Q: A phenylalanine sits in the loop this antibody Fv is modelled to grip, on chorismate mutase from Streptosporangiales. The target sequence is MSNHSASASPAPRDASTNEEIRRLRGRIDQMDDELAELLERRALVAARVQRLKPVGYFAGRDMRRERELVERMAERAPRLGPERLAAIMGEVISAGLAAAEEEAAHTA

The starting design is VH: EVQLVESGGGLVQPGGSLRLSCAASGFTLDKFAIHWVRQAPGKGLEWVASILLIDGDTSYADSVKGRFTISADTSKNTAYLQMNSLRAEDTAVYYCARSGPKGSKDPEEKGHYWGQGTLVTVSS VL: DIQMTQSPSSLSASVGDRVTITCRASQSISSYLAWYQQKPGKAPKLLIYSASTLQSGVPSRFSGSRSGTDFTLTISSLQPEDFATYYCQQHYIRPATFGQGTKVEIK

Folding the sequences together gives this model.
């Protein structure tokens, strides 16, 4: 949420802090919108992969490959680091798999 | 009609080798997965190895890693399990099974088919 | 590795009985759970995949359900051809693992 105010007379420090907080929250909201769109696109691609894979009686998540993925991501996101990224990506992968499985069950 | 026929089982001494074959008919391997599942006499099922023919991805149970190799020859429409350094605990009936893509419009491609099994006995 | 624990190991039942077999995963496997039936000397037969979806050609008396990490196979009215051993199997994380089996016998 950004605040563009023509009545920008200097407020006490608390009011100026509140304006900065609102502005920063607005930036986060925009990033969250972009994240949601990326998660949706990722889930659609994951569902396409699941449709091409054999009905998965003996194939599953490869935890070595997921560790390698997380290590690569940690190079791009050092603030989060590999441990937090592993937790985040575990949930992203599991949610995408669950969504794909629900789609398969409804079309069966 | 889709069929899978295993062959190559038999009696072998510990430390020996065998190669099992899974001959496919009624379909071509190229978009399917082939799996080997074994069952020791009087025991439950144990997954052994898989190959996804789309990309050649293979996977193995820890109990057989480094000793067994799954492969396929699409020109012969046959999958193989090369078994080296055999142990008594490898004694089992070995089944091959096919699974196919969830997104196929052909119900037969989504079918889950098994062969009859081939017995491997590892004994002195 | 994900351990799959079936109960009971065996049961005796009569034709017409409602039979319930349970399978517990040692960790979450979502709905990536299959049920197989096996008769002596025969290859296993897939009954249910994705925890609750019947494979084509499987009678509607078979059903599957999930509650968290607990999975249930139910046969609503047992028939003579249903006396067999039943296995659950997860395919969520490699390696794929089976439960130890449940033998359903004639009472």
């Amino acid at each position: 949420m950004s605040n563009h105010s023509a009545s920008a007379s200097p407020a006490p420090r608390d009011a100026s802090t509140n304006e900065e907080i609102r502005r920063l929250r607005g930036r986060i909201d925009q990033m969250d919108d972009e994240l949601a769109e990326l998660l949706e696109r990722r889930a659609l691609v994951a569902a396409r992969v699941q449709r091409l894979k054999p009905v998965g009686y003996f194939a599953g998540r490869d935890m070595r490959r997921e560790r390698e993925l997380v290590e690569r991501m940690a190079e791009r996101a050092p603030r989060l680091g590999p441990e937090r990224l592993a937790a985040i990506m575990g949930e992203v992968i599991s949610a995408g798999l669950a969504a794909a499985e629900e789609e398969a069950a409804h079309t069966a | 009609e889709v069929q899978l026929v295993e062959s190559g089982g038999g009696l072998v001494q510990p430390g020996g080798s065998l190669r099992l074959s899974c001959a496919a008919s009624g379909f071509t391997l190229d978009k399917f997965a082939i799996h080997w599942v074994r069952q020791a006499p009087g025991k439950g099922l144990e997954w052994v190895a898989s190959i996804l023919l789309i990309d050649g991805d293979t996977s193995y149970a820890d109990s057989v890693k480094g000793r067994f190799t799954i492969s396929a020859d699409t020109s012969k429409n046959t999958a193989y399990l090369q078994m080296n350094s055999l142990r008594a605990e490898d004694t089992a009936v070995y089944y091959c099974a096919r699974s196919g893509p969830k997104g196929s419009k052909d119900p037969e491609e989504k079918g889950h088919y098994w062969g009859q099994g081939t017995l491997v006995t590892v004994s002195s | 590795d994900i351990q799959m624990t079936q109960s009971p190991s065996s049961l005796s039942a009569s034709v017409g009985d409602r039979v319930t077999i349970t399978c517990r995963a040692s960790q979450s496997i979502s709905s990536y759970l299959a049920w197989y039936q096996q008769k002596p000397g025969k290859a296993p037969k897939l009954l249910i995949y994705s925890a609750s979806t019947l494979q084509s050609g499987v009678p509607s008396r078979f059903s599957g359900s999930r509650s968290g990490t607990d999975f249930t196979l139910t046969i609503s009215s047992l028939q003579p051809e249903d006396f067999a051993t039943y296995y659950c199997q997860q395919h969520y994380i490699r390696p794929a693992t089976f439960g130890q089996g449940t033998k359903v016998e004639i009472k």

What surrounds that ring?

A: Target Phe58 lies between the antibody's chains, in a loop running from Lys53 to Asp62, while the light chain also reaches helical Leu97 and Glu101. All structures and binding verdicts here come from computation, not experiment. Numbering is sequential along each chain, and residues introduced without a chain label are the target's.

Q: The first candidate combines heavy-chain p.Ser99Arg and p.Pro101Tyr with light-chain p.Ala34Ser. Ser99 grazes Pro54, Val55 and Tyr57, Pro101 rests on target Leu52, and Ala34 has no steady partner. What happens?

A: Predicted binding is much weaker, and no reliable pose emerges. Larger side chains may crowd the target loop.

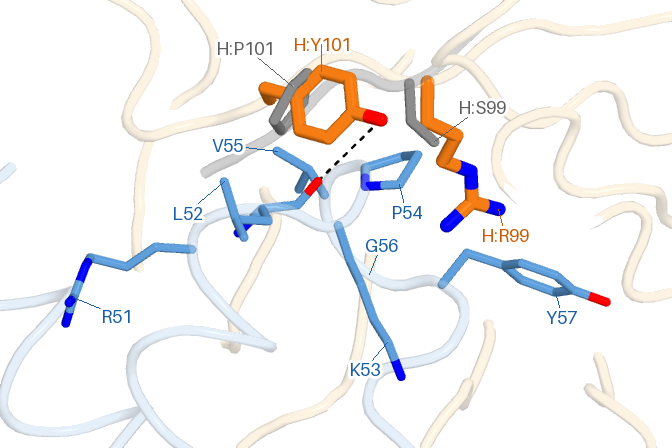
Heavy-chain p.Pro101Tyr and p.Ser99Arg by Leu52 to Tyr57, with old side chains gray, new ones orange and target residues blue. Only one of the repeated predictions is pictured each time, with dashes for its possible hydrogen bonds; the discussion ignores those that don't recur across predictions.

Q: What about heavy-chain p.His35Phe and p.Lys110Val with light-chain p.His91Tyr? His35 contacts Phe58, Lys110 brushes Val55, and His91 touches Tyr57 and hydrogen-bonds to Gly56's backbone.

A: This ranks far lower, with no dependable pose. Bigger rings may not fit where the histidines sit.

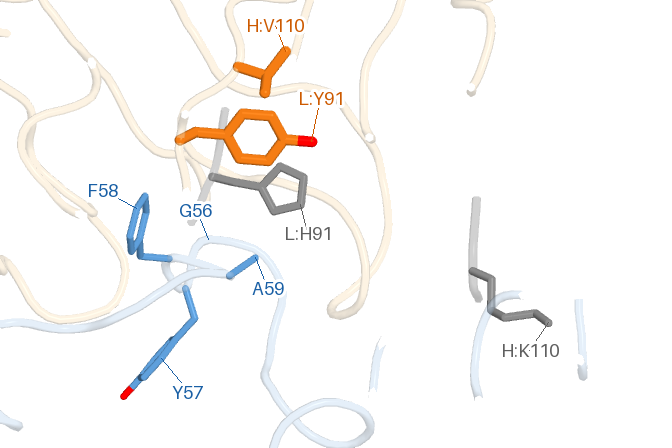
Light-chain p.His91Tyr and heavy-chain p.Lys110Val near Gly56 to Ala59.

Q: And heavy-chain p.Ala33Glu and p.Ser99Lys with light-chain p.Ser50Arg? Ala33 lies against Pro54, Ser99 skims the loop, and Ser50 hydrogen-bonds to Glu101.

A: The predicted effect is strongly negative, and the placement becomes uncertain. Three small residues become long and charged, possibly overfilling the interface.

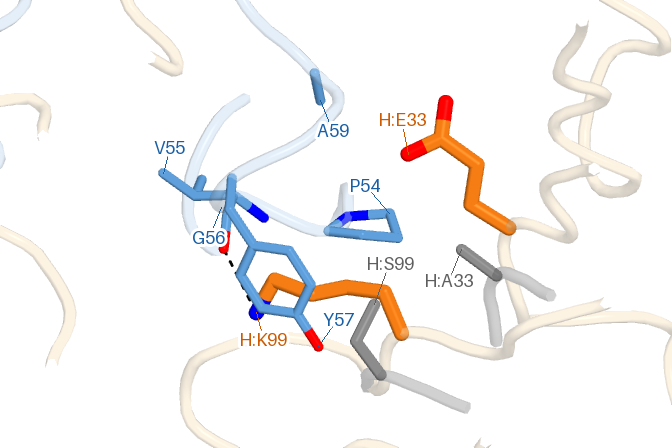
Heavy-chain p.Ser99Lys and p.Ala33Glu near Pro54 to Tyr57.

Q: Suppose heavy-chain p.Ser99Met and p.Gly103Tyr join light-chain p.Arg94Tyr. Ser99 hardly touches the loop, Gly103 bonds to Arg51 backbone to backbone, and Arg94 contacts Gly60 and Arg61 and salt-bridges Asp62.

A: Expect a much weaker binder, without a trustworthy pose. Tyrosine cannot keep that salt bridge, though the other swaps may also contribute.

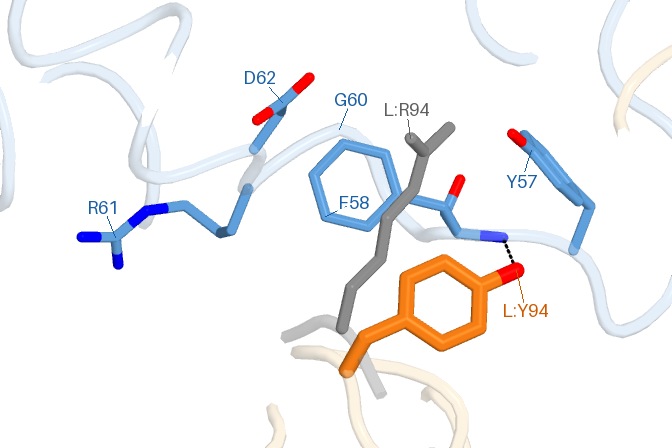
Light-chain p.Arg94Tyr near Gly60, Arg61 and Asp62.

Q: What does light-chain p.Ser30Leu do alone? The serine only just reaches Ala98.

A: It is predicted to boost binding and enters the working design. Leucine settles against Leu97 and Ala98, probably covering a nonpolar patch, although heavy-chain Lys102 loses its salt bridge to Glu101.

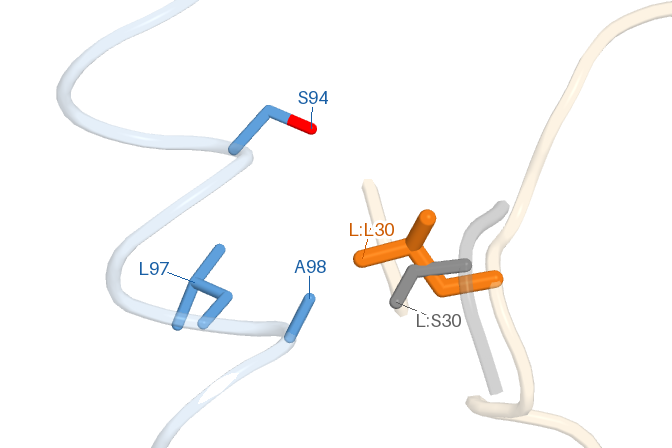
Light-chain p.Ser30Leu beside Ser94, Leu97 and Ala98.

Q: Consider heavy-chain p.Lys31Arg, p.Ser50Glu and p.Gly103Ser. Lys31 grazes Pro54, Ser50 grazes Phe58, and Gly103 has its backbone bond to Arg51.

A: The candidate ranks lower. That bond goes, and Phe58 loses heavy-chain His35, Val37 and Trp47. Glutamate's charge may disturb the ring's pocket.

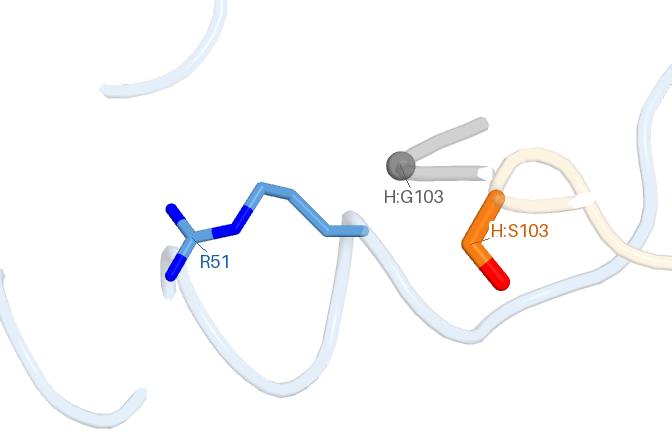
Heavy-chain p.Gly103Ser beside Arg51.

Q: How about light-chain p.Tyr32Trp, p.Tyr49Gln and p.Tyr92Arg? Tyr32 contacts Leu97 and Glu101, Tyr49 meets Tyr57, and Tyr92 hydrogen-bonds to Arg61 and Ser94 while touching Leu97.

A: Predicted binding is far weaker, with no convincing pose. Three interface tyrosines go together, so the cause cannot be isolated here.

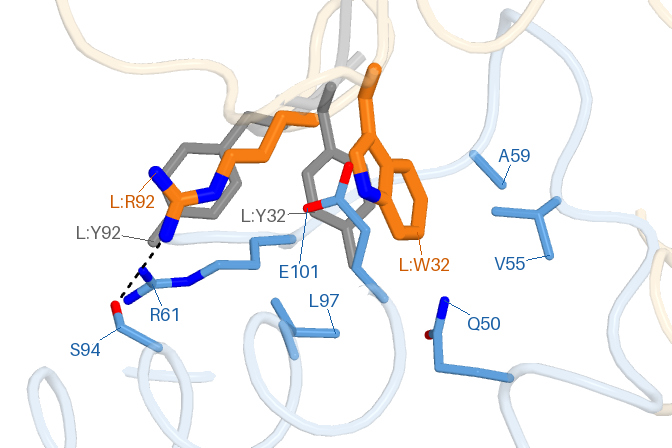
Light-chain p.Tyr92Arg and p.Tyr32Trp near Arg61, Leu97 and Glu101.

Q: Take heavy-chain p.Ser99Asp with light-chain p.Tyr32Leu and p.Tyr49Trp. Ser99 now hydrogen-bonds to Pro54's backbone, Tyr32 contacts Leu97 and Glu101, and Tyr49 touches Tyr57.

A: Predicted binding is stronger, and all three are kept. Asp99 hydrogen-bonds to the backbone of Tyr57 and Phe58, Leu32 retains both neighbors, and Trp49 additionally reaches Ala104, Ala105 and Ala108. Heavy-chain Lys102 regains its salt bridge. A short carboxylate suits backbone NH groups and a broad ring suits alanines, so either could explain the gain.

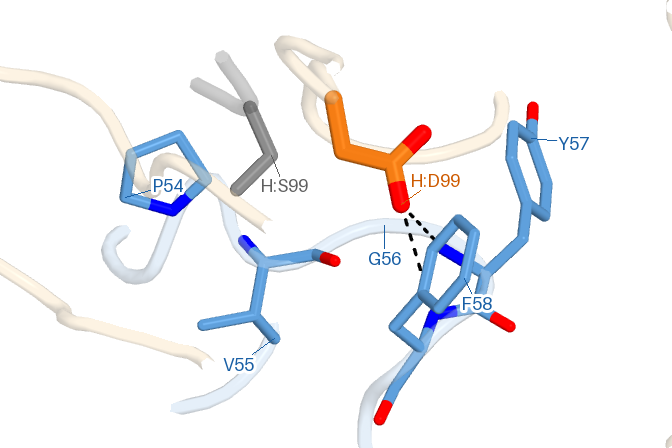
Heavy-chain p.Ser99Asp beside Pro54 to Phe58.

Q: What of heavy-chain p.Ile54Val and p.Gly103Ser with light-chain p.His91Phe? Ile54 rests on Pro54, Gly103 now skims Ala104, Thr107 and Ala108, and His91 contacts Tyr57.

A: The predicted effect is negative. Ser103 bonds to Arg51's backbone and Phe91 keeps Tyr57, but Val54 scarcely reaches Pro54, and light-chain Trp49 loses Ala104 and Ala105. Lost packing probably outweighs the new bond.

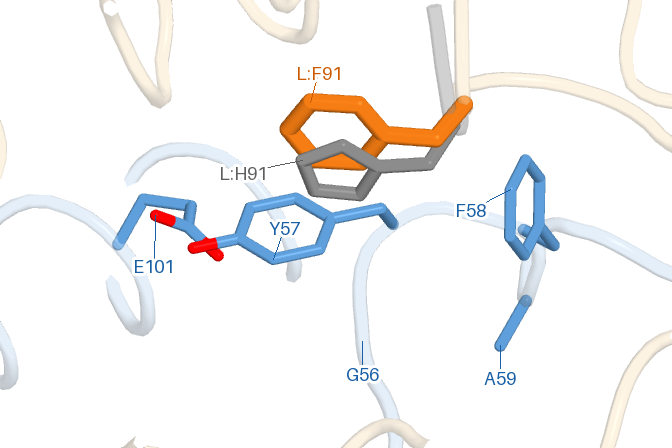
Light-chain p.His91Phe near Tyr57 and Phe58.

Q: And light-chain p.Tyr92Arg by itself, where tyrosine contacts Arg61, Ser94 and Leu97?

A: This swap is predicted to diminish binding sharply, leaving no reliable pose. It likely sacrifices ring packing while placing a positive charge beside Arg61.

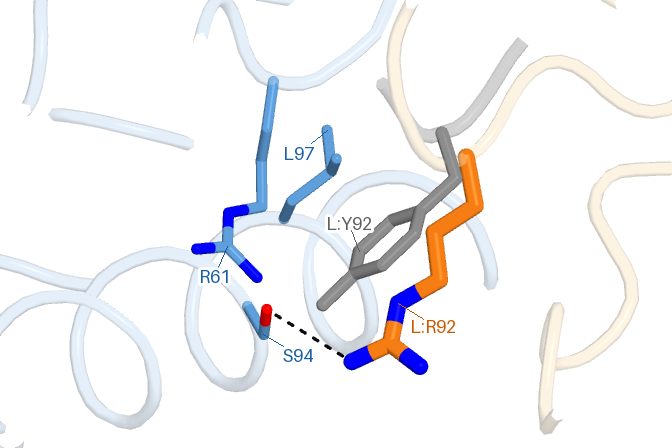
Light-chain p.Tyr92Arg beside Arg61, Ser94 and Leu97.

Q: Next come heavy-chain p.Leu52Phe and p.Gly100Asn with light-chain p.Gln89Met. Leu52 covers Lys53 to Val55, Gly100 brushes Pro54 and Gly56, and Gln89 hydrogen-bonds to Tyr57's backbone.

A: That ranks much lower. Phe52 meets Ala59 instead, Asn100 makes only glancing contact, and Met89 touches Tyr57 and Phe58 without the bond. Light-chain bonds to Glu101 and Ser94 also disappear, suggesting a shifted fit.

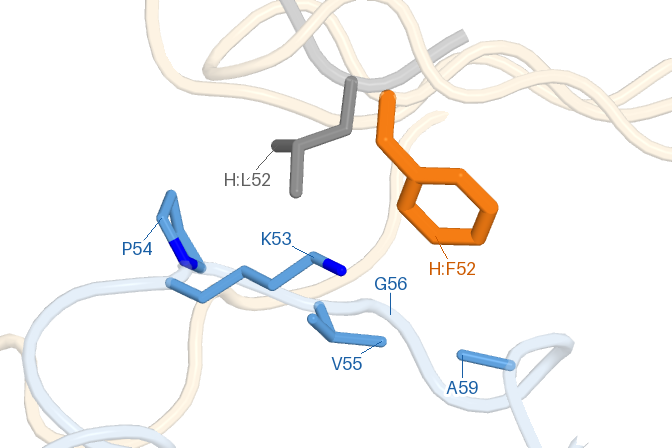
Heavy-chain p.Leu52Phe near Lys53 to Gly56 and Ala59.

Q: What about light-chain p.Leu30Thr, with leucine now against Ser94 and Ala98?

A: A weaker binder is expected. Threonine merely grazes Ser94, and light-chain Tyr92 loses Leu97. Like serine, it seems too short and polar for this patch.

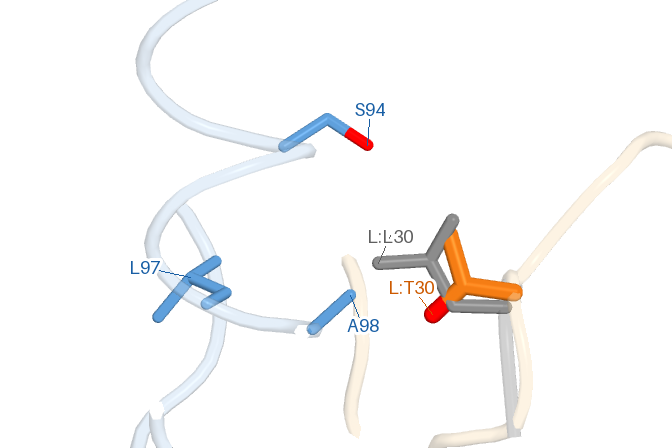
Light-chain p.Leu30Thr beside Ser94, Leu97 and Ala98.

Q: Suppose heavy-chain p.Lys105Thr accompanies light-chain p.Ser50Tyr and p.Ala96Met. Lys105 skims Thr107, Ser50 hydrogen-bonds to Glu101, and Ala96 touches Phe58.

A: Predicted binding is weaker. Thr105 has no steady partner, and Tyr50 contacts Glu101 and Glu102 without the bond. Met96 still touches Phe58, but may crowd out heavy-chain Trp47 and light-chain Phe98, which both lose it.

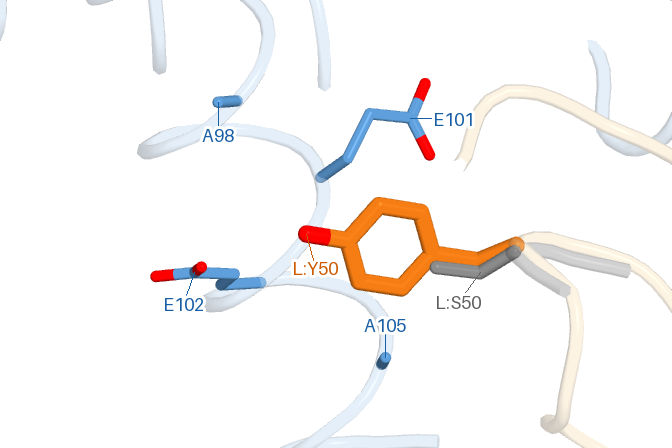
Light-chain p.Ser50Tyr near Glu101 and Glu102.

Q: How do heavy-chain p.Phe32Asn and p.Asp99Glu fare with light-chain p.Leu32Trp? Phe32 lies on Pro54, Asp99 bonds to the Tyr57 and Phe58 backbone, and Leu32 contacts Leu97 and Glu101.

A: The predicted effect is heavily negative. Asn32 lets go of Pro54, Trp32 keeps only Leu97, and Glu99 loses the Phe58 bond. Glutamate's extra carbon may misplace the carboxylate.

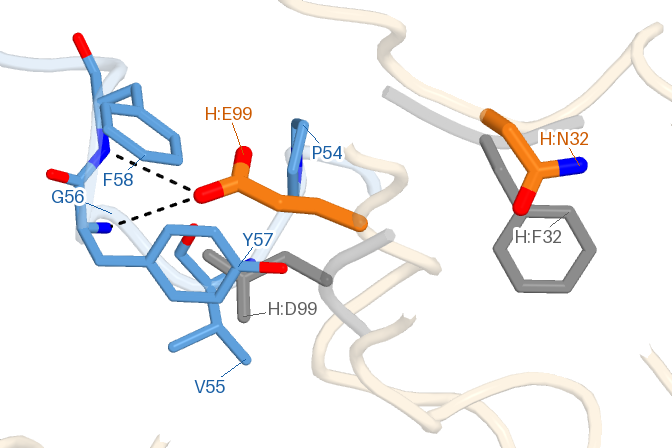
Heavy-chain p.Asp99Glu and p.Phe32Asn beside Pro54 to Phe58.

Q: And heavy-chain p.Leu52Trp with light-chain p.Ser50Arg and p.Arg94Ser? Leu52 spans Lys53 to Val55, Ser50 bonds to Glu101, and Arg94 pairs with Asp62.

A: It ranks far lower. Trp52 slides toward target Leu52, Arg50 hardly reaches Glu101 despite its opposite charge, and Ser94 keeps the backbone bonds but not the salt bridge. Those lost polar contacts probably matter.

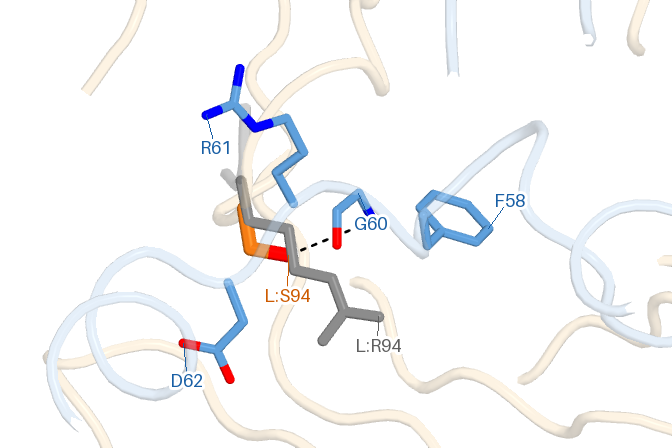
Light-chain p.Arg94Ser near Gly60, Arg61 and Asp62.

Q: What about heavy-chain p.Leu52Lys and p.His112Met with light-chain p.His91Ser? Leu52 covers Lys53 to Val55, and both histidines touch Tyr57.

A: This is expected to be a stronger binder, and all three carry forward. Lys52 retains Pro54 and Val55, Met112 contacts both Tyr57 and Phe58, Ser91 only brushes the loop, and heavy-chain Gly100 gains a backbone bond to Gly56. Smaller or more flexible side chains may let the loop settle, though no single swap can be credited.

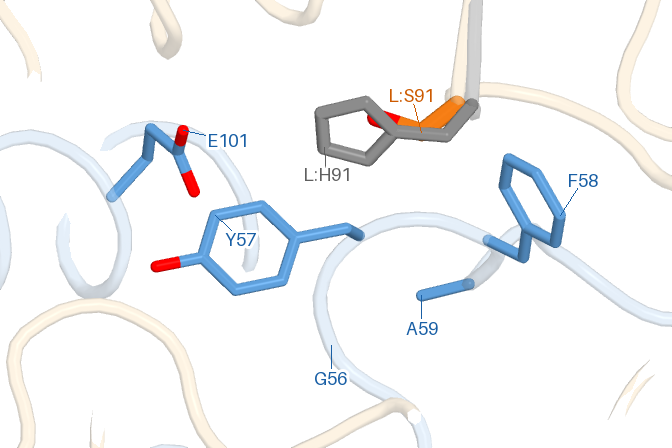
Light-chain p.His91Ser near Tyr57, Phe58 and Ala59.

Q: Which design is best overall?

A: That candidate, which ranks far above the start and has a confidently modelled interface. It carries heavy-chain Lys52, Asp99 and Met112 and light-chain Leu30, Leu32, Trp49 and Ser91: VH: EVQLVESGGGLVQPGGSLRLSCAASGFTLDKFAIHWVRQAPGKGLEWVASIKLIDGDTSYADSVKGRFTISADTSKNTAYLQMNSLRAEDTAVYYCARDGPKGSKDPEEKGMYWGQGTLVTVSS VL: DIQMTQSPSSLSASVGDRVTITCRASQSILSLLAWYQQKPGKAPKLLIWSASTLQSGVPSRFSGSRSGTDFTLTISSLQPEDFATYYCQQSYIRPATFGQGTKVEIK

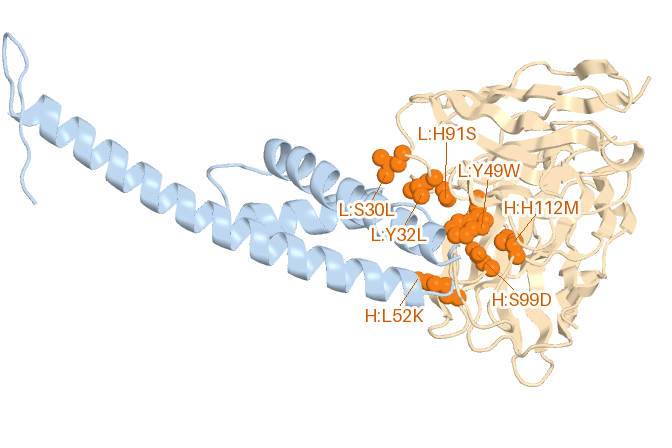
The final complex, with the target pale blue, the binder pale orange and side chains differing from the start as orange spheres.

Q: So what does this target want?

A: The predictions favor a largely nonpolar pocket around Tyr57 and Phe58, including heavy-chain Trp47 and Met112 and a small light-chain Ala96, with heavy-chain Asp99 and Gly100 bonding to the loop's backbone. Along the helix, they favor light-chain Leu30 and Trp49 over the alanines, with light-chain Ser50 and heavy-chain Lys102 meeting Glu101. Light-chain Tyr92 belongs beside Arg61, and light-chain Arg94 opposite Asp62.

The clearest things to avoid, each tested singly, are arginine at light-chain 92 and a small polar residue at light-chain 30. Combined swaps also argue, less conclusively, against long side chains at heavy-chain 99, large rings at heavy-chain 52 or light-chain 91, and bulk at light-chain 50.